# Designing a nanobody against a bacterial rhodanese domain protein

The target is a rhodanese domain-containing protein from bacteria.

Target sequence: MGVMDYFKTVPTMSAEDVRRLIAEKHPDEYNLVDVRQPTEYAREHIPGANLIPMAELKDRLHEIDPEKPTIVY

Starting nanobody, numbered sequentially along its chain: QVQLQESGGGLVQAGDSLRLSCTTSGSTSSINEMGWFRQAPGEEREFGASITRGGITNYADSVKGRFTISRDNAKNTVYLQMNSLKAEDTAVYYCAASRFLFARSDELYSYWGQGTQVTVSS

Folding the sequences together gives this model.
């Protein structure tokens, strides 16, 4: 990925990209799950996001409200 | 129990277009995103494109501008329109389904099709 070629363009879904995509949605309409590592979450994360690292997600699905769509980043 | 069936693969020449289809069946109410991944010989499977239940699309940089993902909810079918094909697009293309939104890692996709071969010759 050539960052210099497209200054600050991020091709993967970042926290900033997720914030822009959900900006018009009510928080009660979705679950927001941060699947990154705990150190990344502690450094910064979207307010309201629950941390469930990728490797733990399948074992921790019960922590997510099944009645809402779940957004991961 | 979700079943995915790809179709539309084949042999084409560079510069040609090809449309892949993926039909879903079974207990689809939990599916919130559909994606296409591809795997070339000797390489890891890579994300290509995805579309959420609500129609939001996402693309890998390598295919952005050339591939278009779309869906027809009435037919439970997702399409990948591939234009301006190049030899490096040669791969097995897999349709996949996720209960999550904005899933770009194959680890987040729970259901997979059998794959369809796309071969682009010069």
């Amino acid at each position: 990925m050539g960052v210099m070629d497209y200054f600050k363009t991020v091709p993967t879904m970042s926290a900033e990209d997720v914030r822009r995509l959900i900006a018009e949605k009510h928080p009660d309409e979705y679950n927001l799950v941060d699947v990154r590592q705990p150190t990344e979450y502690a450094r910064e994360h979207i307010p309201g996001a629950n941390l469930i690292p990728m490797a733990e997600l399948k074992d921790r699905l019960h922590e997510i409200d099944p009645e809402k769509p779940t957004i991961v980043y | 129990q979700v079943q995915l069936q790809e179709s539309g693969g084949g042999l084409v020449q560079a510069g040609d277009s090809l449309r892949l289809s993926c039909t879903t069946s079974g207990s689809t109410s939990s599916i919130n995103e559909m994606g296409w991944f591809r795997q070339a010989p000797g390489e890891e499977r890579e994300f290509g494109a995805s579309i959420t239940r609500g129609g939001i699309t996402n693309y890998a940089d390598s295919v952005k501008g050339r591939f278009t993902i779309s869906r027809d909810n009435a037919k439970n079918t997702v399409y990948l329109q591939m234009n301006s094909l190049k030899a490096e697009d040669t791969a097995v293309y897999y349709c996949a389904a996720s209960r999550f939104l904005f899933a770009r890692s194959d680890e987040l996709y729970s259901y997979w099709g059998q794959g369809t071969q796309v071969t682009v010759s010069s």

Every structure and every effect on binding described here is computed rather than measured.

## The binder's CDR3 loop

Does the nanobody bind the target better with Leu108Ala? No, it is predicted to bind worse. The substitution trims a hydrophobic side chain in CDR3, the binder's third binding loop, to a methyl group. Neither version has a reliable modelled position on the target, so contacts cannot explain the drop. The starting sequence remains the best design so far.

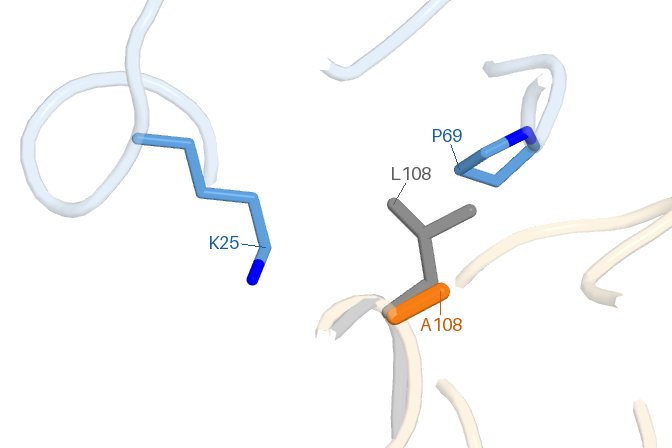
Leu108Ala is shown with the old binder laid onto the new pose, the old side chain in gray, the new one in orange, and target residues Lys25 and Pro69 in blue. Dashes in these pictures mark polar contacts in a single prediction; some don't hold up in repeat predictions, and the text doesn't count them.

Does Phe100Trp/Leu101Gly/Arg104Thr make for a better binder? No, computed binding is worse. Together these CDR3 substitutions enlarge an aromatic ring, remove a hydrophobic side chain and take away a positive charge. The binder's placement stays uncertain, no single substitution can be blamed, and all three are dropped.

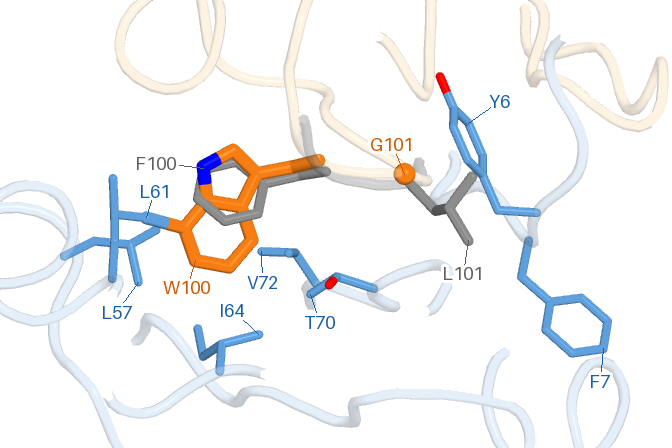
Phe100Trp/Leu101Gly is shown with target residues including Tyr6, Phe7, Leu57 and Leu61.

What is the call on Leu101Ile/Phe102Asn/Ser110Asp: keep, cut or indifferent? Keep, because predicted binding improves greatly, making this the best design so far. The binder now has a well-defined place on the target. Its Ile101 rests against the target's Leu21 and Ile71 and forms backbone-to-backbone hydrogen bonds with Thr70 and Val72, much as neighboring strands pair in a sheet.

Binder Asn102 touches the target's Met13 and hydrogen-bonds to the backbone of Val72, while binder Asp110 forms a salt bridge with the target's Lys58. Strand pairing, hydrophobic contact and charge attraction could all contribute, but this round does not separate the three substitutions.

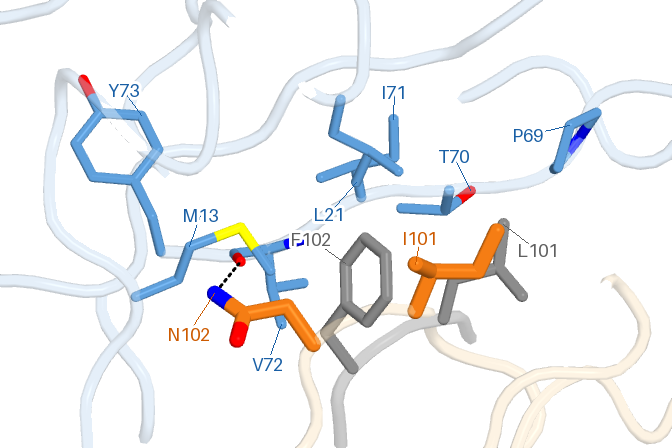
Leu101Ile/Phe102Asn is shown with the target's Met13, Leu21 and the stretch from Pro69 to Tyr73.

## CDR3 and the target strand around Val72

Would Tyr59Asp/Asn102Leu/Ala103Gly make this binder worse or better? Far worse, by prediction, and the binder no longer docks convincingly. Beforehand, its Tyr59 in CDR2 has no lasting target contact and its Ala103 only grazes the target's Val72. Leucine at 102 cannot make asparagine's side-chain hydrogen bond, and glycine may loosen the loop, though their individual effects are unknown.

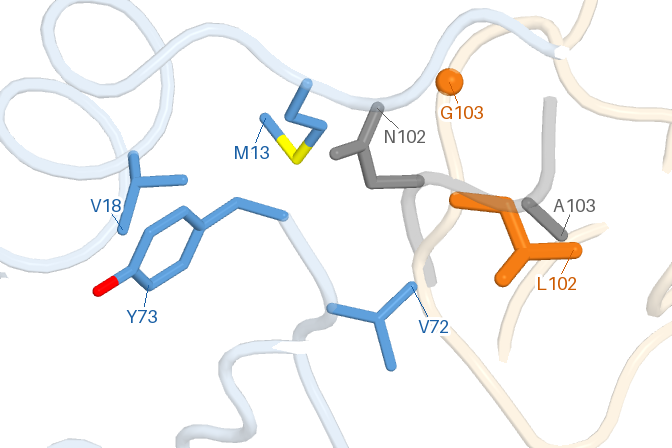
Asn102Leu/Ala103Gly is shown with target residues Met13, Val18, Val72 and Tyr73.

Does the binder do better with Arg104Tyr? No, modelled binding is worse. Binder Arg104 lies against the target's Pro11, whereas tyrosine meets Thr12 and Met54 as the binder shifts. Binder Phe47 picks up the target's Val10, and Asn102 gains contact with target Val72 and a hydrogen bond to the backbone of Met13. These new contacts apparently do not make up for losing the arginine or the earlier fit.

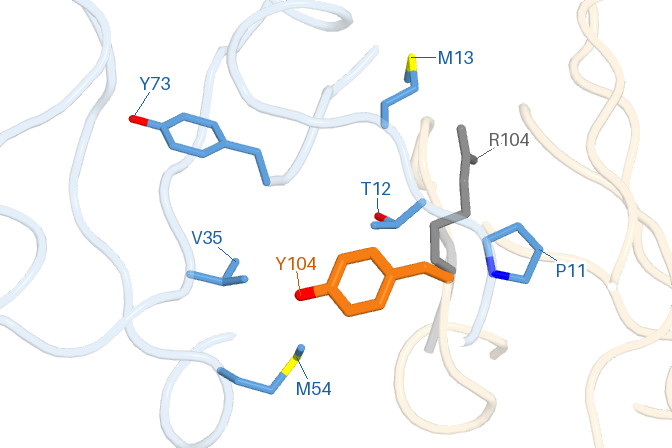
Arg104Tyr is shown with target residues including Pro11, Thr12, Met13 and Met54.

Does Phe100Ala strengthen binding? No, the prediction is far worse. The binder's Phe100 nestles among the target's helical Leu57 and Leu61 and its strand residues Thr70 and Val72. With alanine there, no dependable binding arrangement emerges, probably because a methyl group cannot fill this largely hydrophobic pocket.

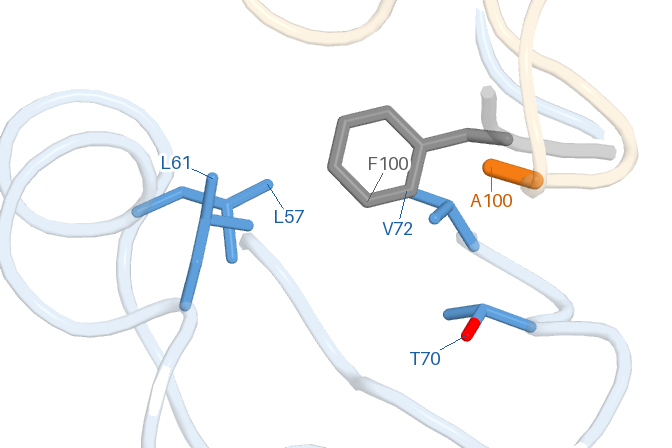
Phe100Ala is shown with target residues Leu57, Leu61, Thr70 and Val72.

Is Asn102Gln one to keep, cut or shrug at? Cut, as predicted binding worsens. Glutamine still touches the target's Met13 and also reaches Leu21, but the hydrogen bond to the backbone of Val72 is gone. Both side chains end in an amide, so the extra carbon probably carries that group out of position.

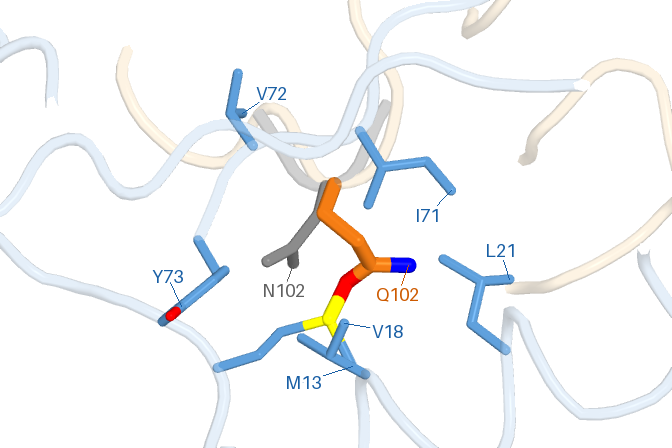
Asn102Gln is shown with target residues including Met13, Leu21 and Val72.

Would Arg99His hurt binding or help it? It is predicted to hurt. Binder Arg99 leans on the target's Leu61, while histidine finds no consistent partner. Arginine's long chain can make hydrophobic contact despite its charged tip, and the shorter histidine may lack the reach.

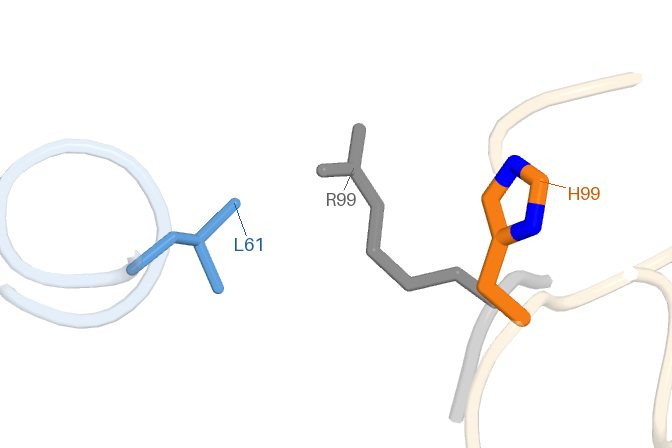
Arg99His is shown with the target's Leu61.

Does the nanobody bind better with Tyr59Gly/Phe100Pro/Asp110Arg? No, it is computed to be far worse, and its placement becomes uncertain. Binder Tyr59 has no stable contact to lose, but proline removes the ring at 100 and constrains the backbone beside the paired strand. Arginine at 110 also reverses the charge that attracts the target's Lys58. Either could be costly, and the round isolates neither.

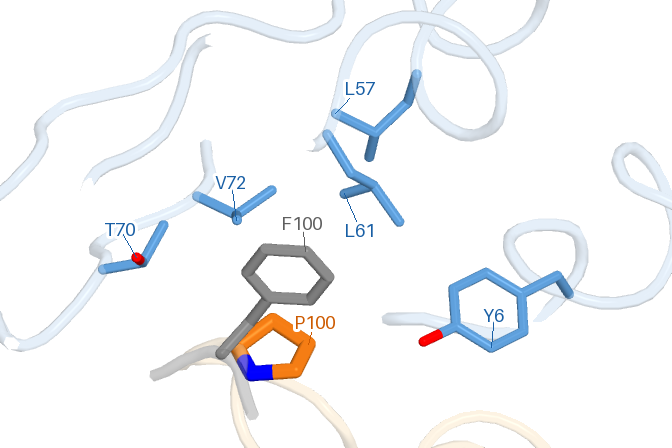
Phe100Pro is shown with target residues Tyr6, Leu57, Leu61, Thr70 and Val72.

Does Arg99Tyr improve binding? No, it is expected to weaken it. Tyrosine gives up the target's Leu61 and only brushes Thr70, and binder Glu107 loses its contact with the target's Met54. With histidine also falling short, position 99 seems to suit a long, flexible, charged side chain better than a ring.

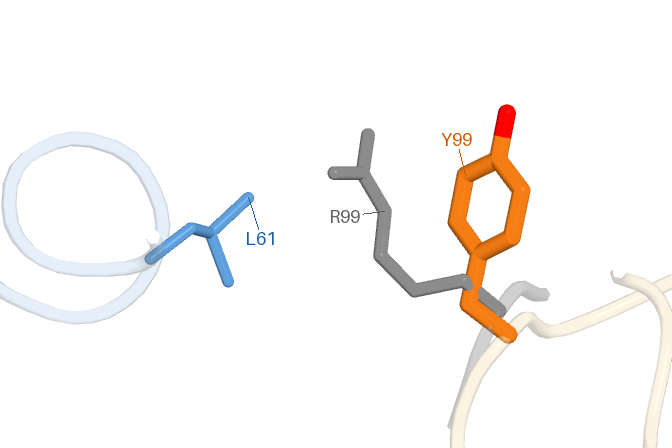
Arg99Tyr is shown with the target's Leu61.

## CDR2, CDR3 and the target's helices

What about Ile56Thr: keep, cut or indifferent? Indifferent, since predicted binding is about the same. Both side chains at this CDR2 position sit against the target's Leu21. Threonine branches like isoleucine and has a methyl group, which may be enough for this contact. The best design so far retains Ile56.

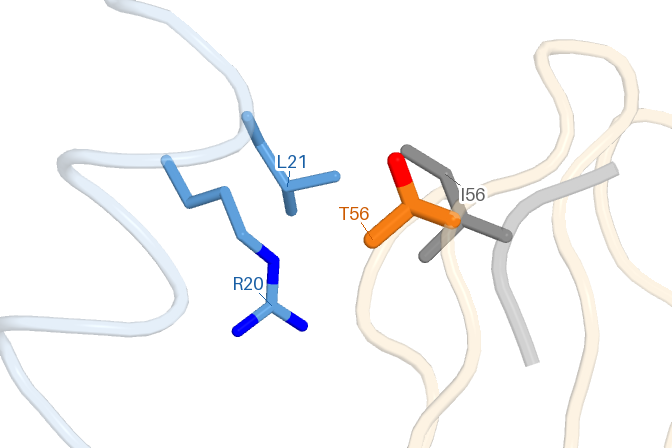
Ile56Thr is shown with target residues Arg20 and Leu21.

Would Phe100Ile, back in CDR3, leave the binder worse or better? Far worse, according to the prediction. Phenylalanine's contacts with the target's Leu57, Leu61, Thr70 and Val72 give way to an unsettled interface. Isoleucine is hydrophobic too, so this round and the alanine round suggest that the pocket needs the ring's size and flat shape.

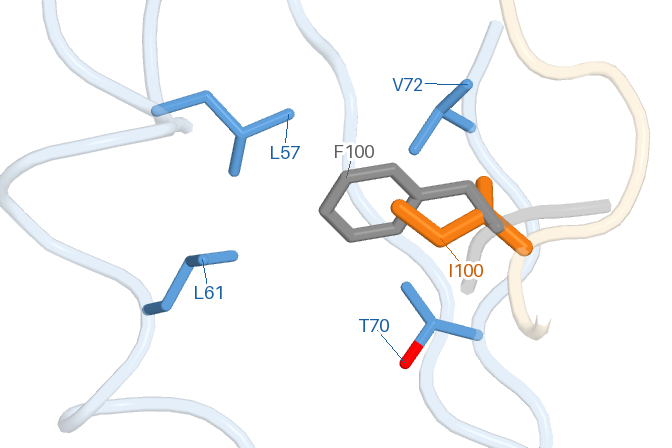
Phe100Ile is shown with target residues Leu57, Leu61, Thr70 and Val72.

Does the binder hold the target better with Gly54Asp? Yes, modelled binding is better, and the substitution joins the best design so far. Glycine at this CDR2 position makes no persistent contact, while aspartate just reaches the target's Lys25. The touch is light, but attraction between opposite charges is a plausible reason for the gain.

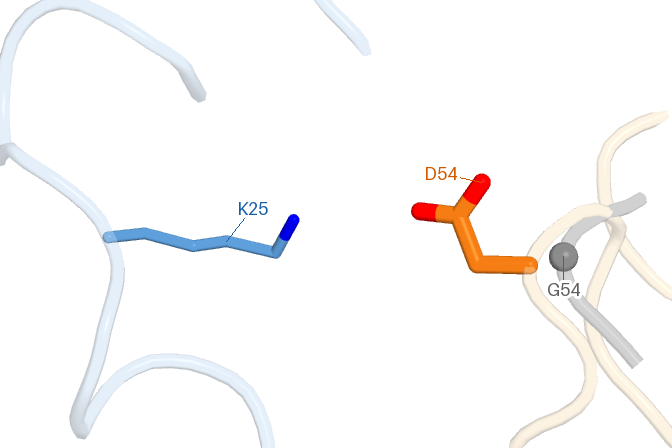
Gly54Asp is shown with the target's Lys25.

Does Asn58Leu make binding stronger? Yes, predicted binding goes up, and this substitution is carried forward too. The binder's Asn58, in CDR2, only skims the target's Asp17, whereas leucine settles against it. The backbone of binder Thr57 gains a hydrogen bond to the target's Arg20, and binder Ile101 renews its contact with target Leu21. Leucine cannot pair with a charge, so the benefit probably comes from a closer fit along this helix.

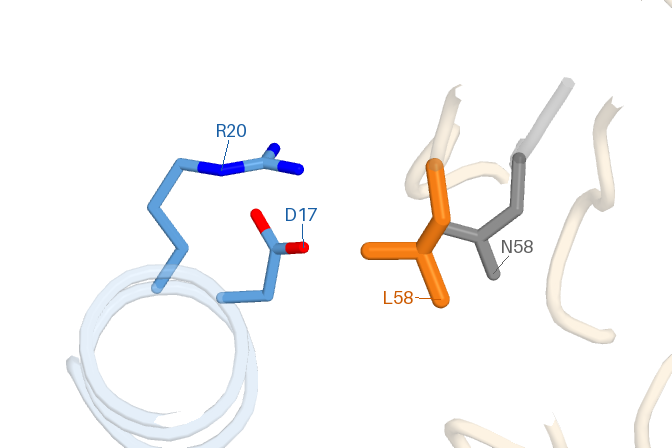
Asn58Leu is shown with target residues Asp17 and Arg20.

Should Thr52Val be kept or cut, or does it make no difference? Cut, because computed binding is far worse. Binder Thr52 has only a glancing contact with the target's Leu21, and valine holds none. The binder shifts, bringing its Phe47, Asp54 and Ile56 against the target's Pro11, Leu21 and Met13, respectively, and the previous round's gains at binder Thr57, Leu58 and Ile101 all disappear. Valine merely swaps a hydroxyl for a methyl, so that hydroxyl may help shape CDR2, although the target contacts do not show this.

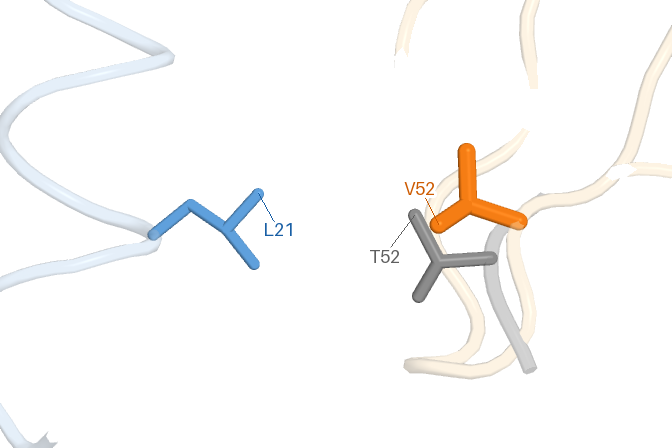
Thr52Val is shown with the target's Leu21.

## The middle of CDR3

Would Ser105Lys make the binder worse or better? Neither, as predicted binding stays about level. Serine lightly touches the target's Met54, and lysine lies more fully against it. The added contact may be offset by the cost of restraining a flexible chain. Ser105 stays.

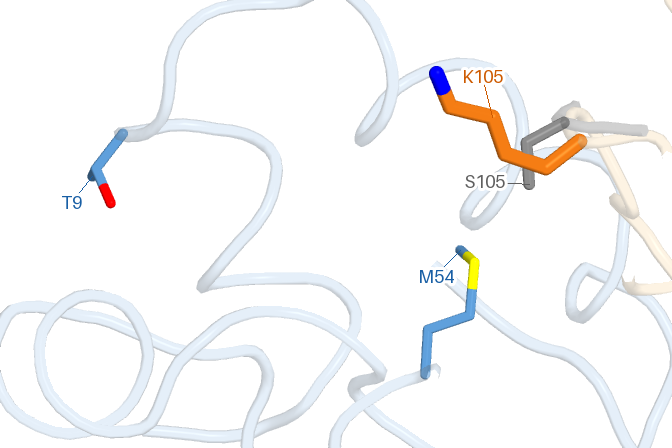
Ser105Lys is shown with target residues Thr9 and Met54.

Does the nanobody bind better with Arg104Ile? No, it is predicted to bind far worse. In the best design so far, Arg104 forms a salt bridge with the target's Asp17. Isoleucine cannot, and instead meets the target's Val10 and Thr12 as the binder moves. Binder Asn102 trades target Leu21 for Met13 and Val72, while binder Thr57 and Leu58 let go of target Arg20 and Asp17. Together with the tyrosine result, this suggests that arginine's charge and reach help keep the binder in place.

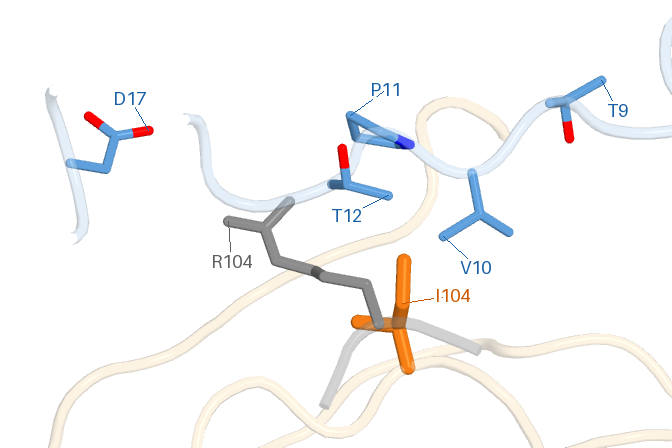
Arg104Ile is shown with target residues Thr9, Val10, Pro11, Thr12 and Asp17.

## The whole interface

The best design overall carries Gly54Asp/Asn58Leu/Leu101Ile/Phe102Asn/Ser110Asp. It is predicted to bind far better than the starting nanobody, and its interface is modelled with confidence.

Final sequence: QVQLQESGGGLVQAGDSLRLSCTTSGSTSSINEMGWFRQAPGEEREFGASITRDGITLYADSVKGRFTISRDNAKNTVYLQMNSLKAEDTAVYYCAASRFINARSDELYDYWGQGTQVTVSS

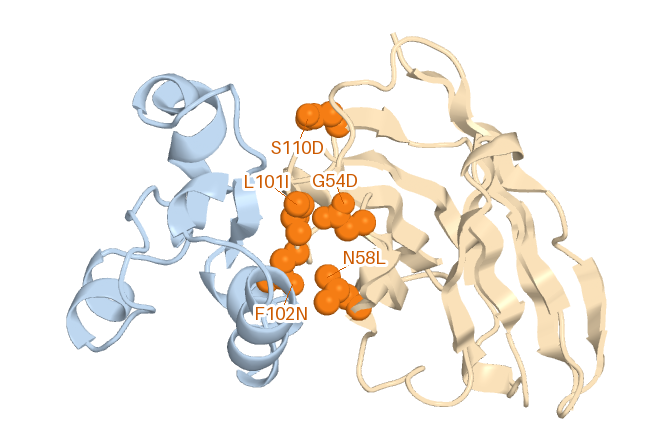
The final complex is shown with the target in pale blue, the binder in pale orange and the side chains that differ from the start as orange spheres.

The predictions favor a binder whose CDR3 pairs with the target strand at Thr70 and Val72. They favor phenylalanine at binder position 100 for the pocket beside target Leu57 and Leu61, and a short amide at 102 to hydrogen-bond to the strand. Between them, Ile101 supplies backbone pairing and hydrophobic contact, though it is never tested alone. Binder Glu107 and Leu108 cover the target's Met54. Asp110 is retained, but its earlier salt bridge is not among the final contacts.

Around the target's Asp17 to Lys25, the predictions favor matched charges and a close fit. Binder Arg104 pairs with target Asp17, and binder Asp54 forms a salt bridge with target Lys25 in the final model. Leucine suits binder position 58, next to the backbone hydrogen bond from Thr57, while position 56 tolerates threonine and 105 tolerates lysine.

The substitutions to avoid, on these predictions, are smaller nonaromatic side chains at 100, a longer amide at 102, histidine or tyrosine at 99, bulky uncharged residues at 104, and valine in place of the hydroxyl-bearing Thr52.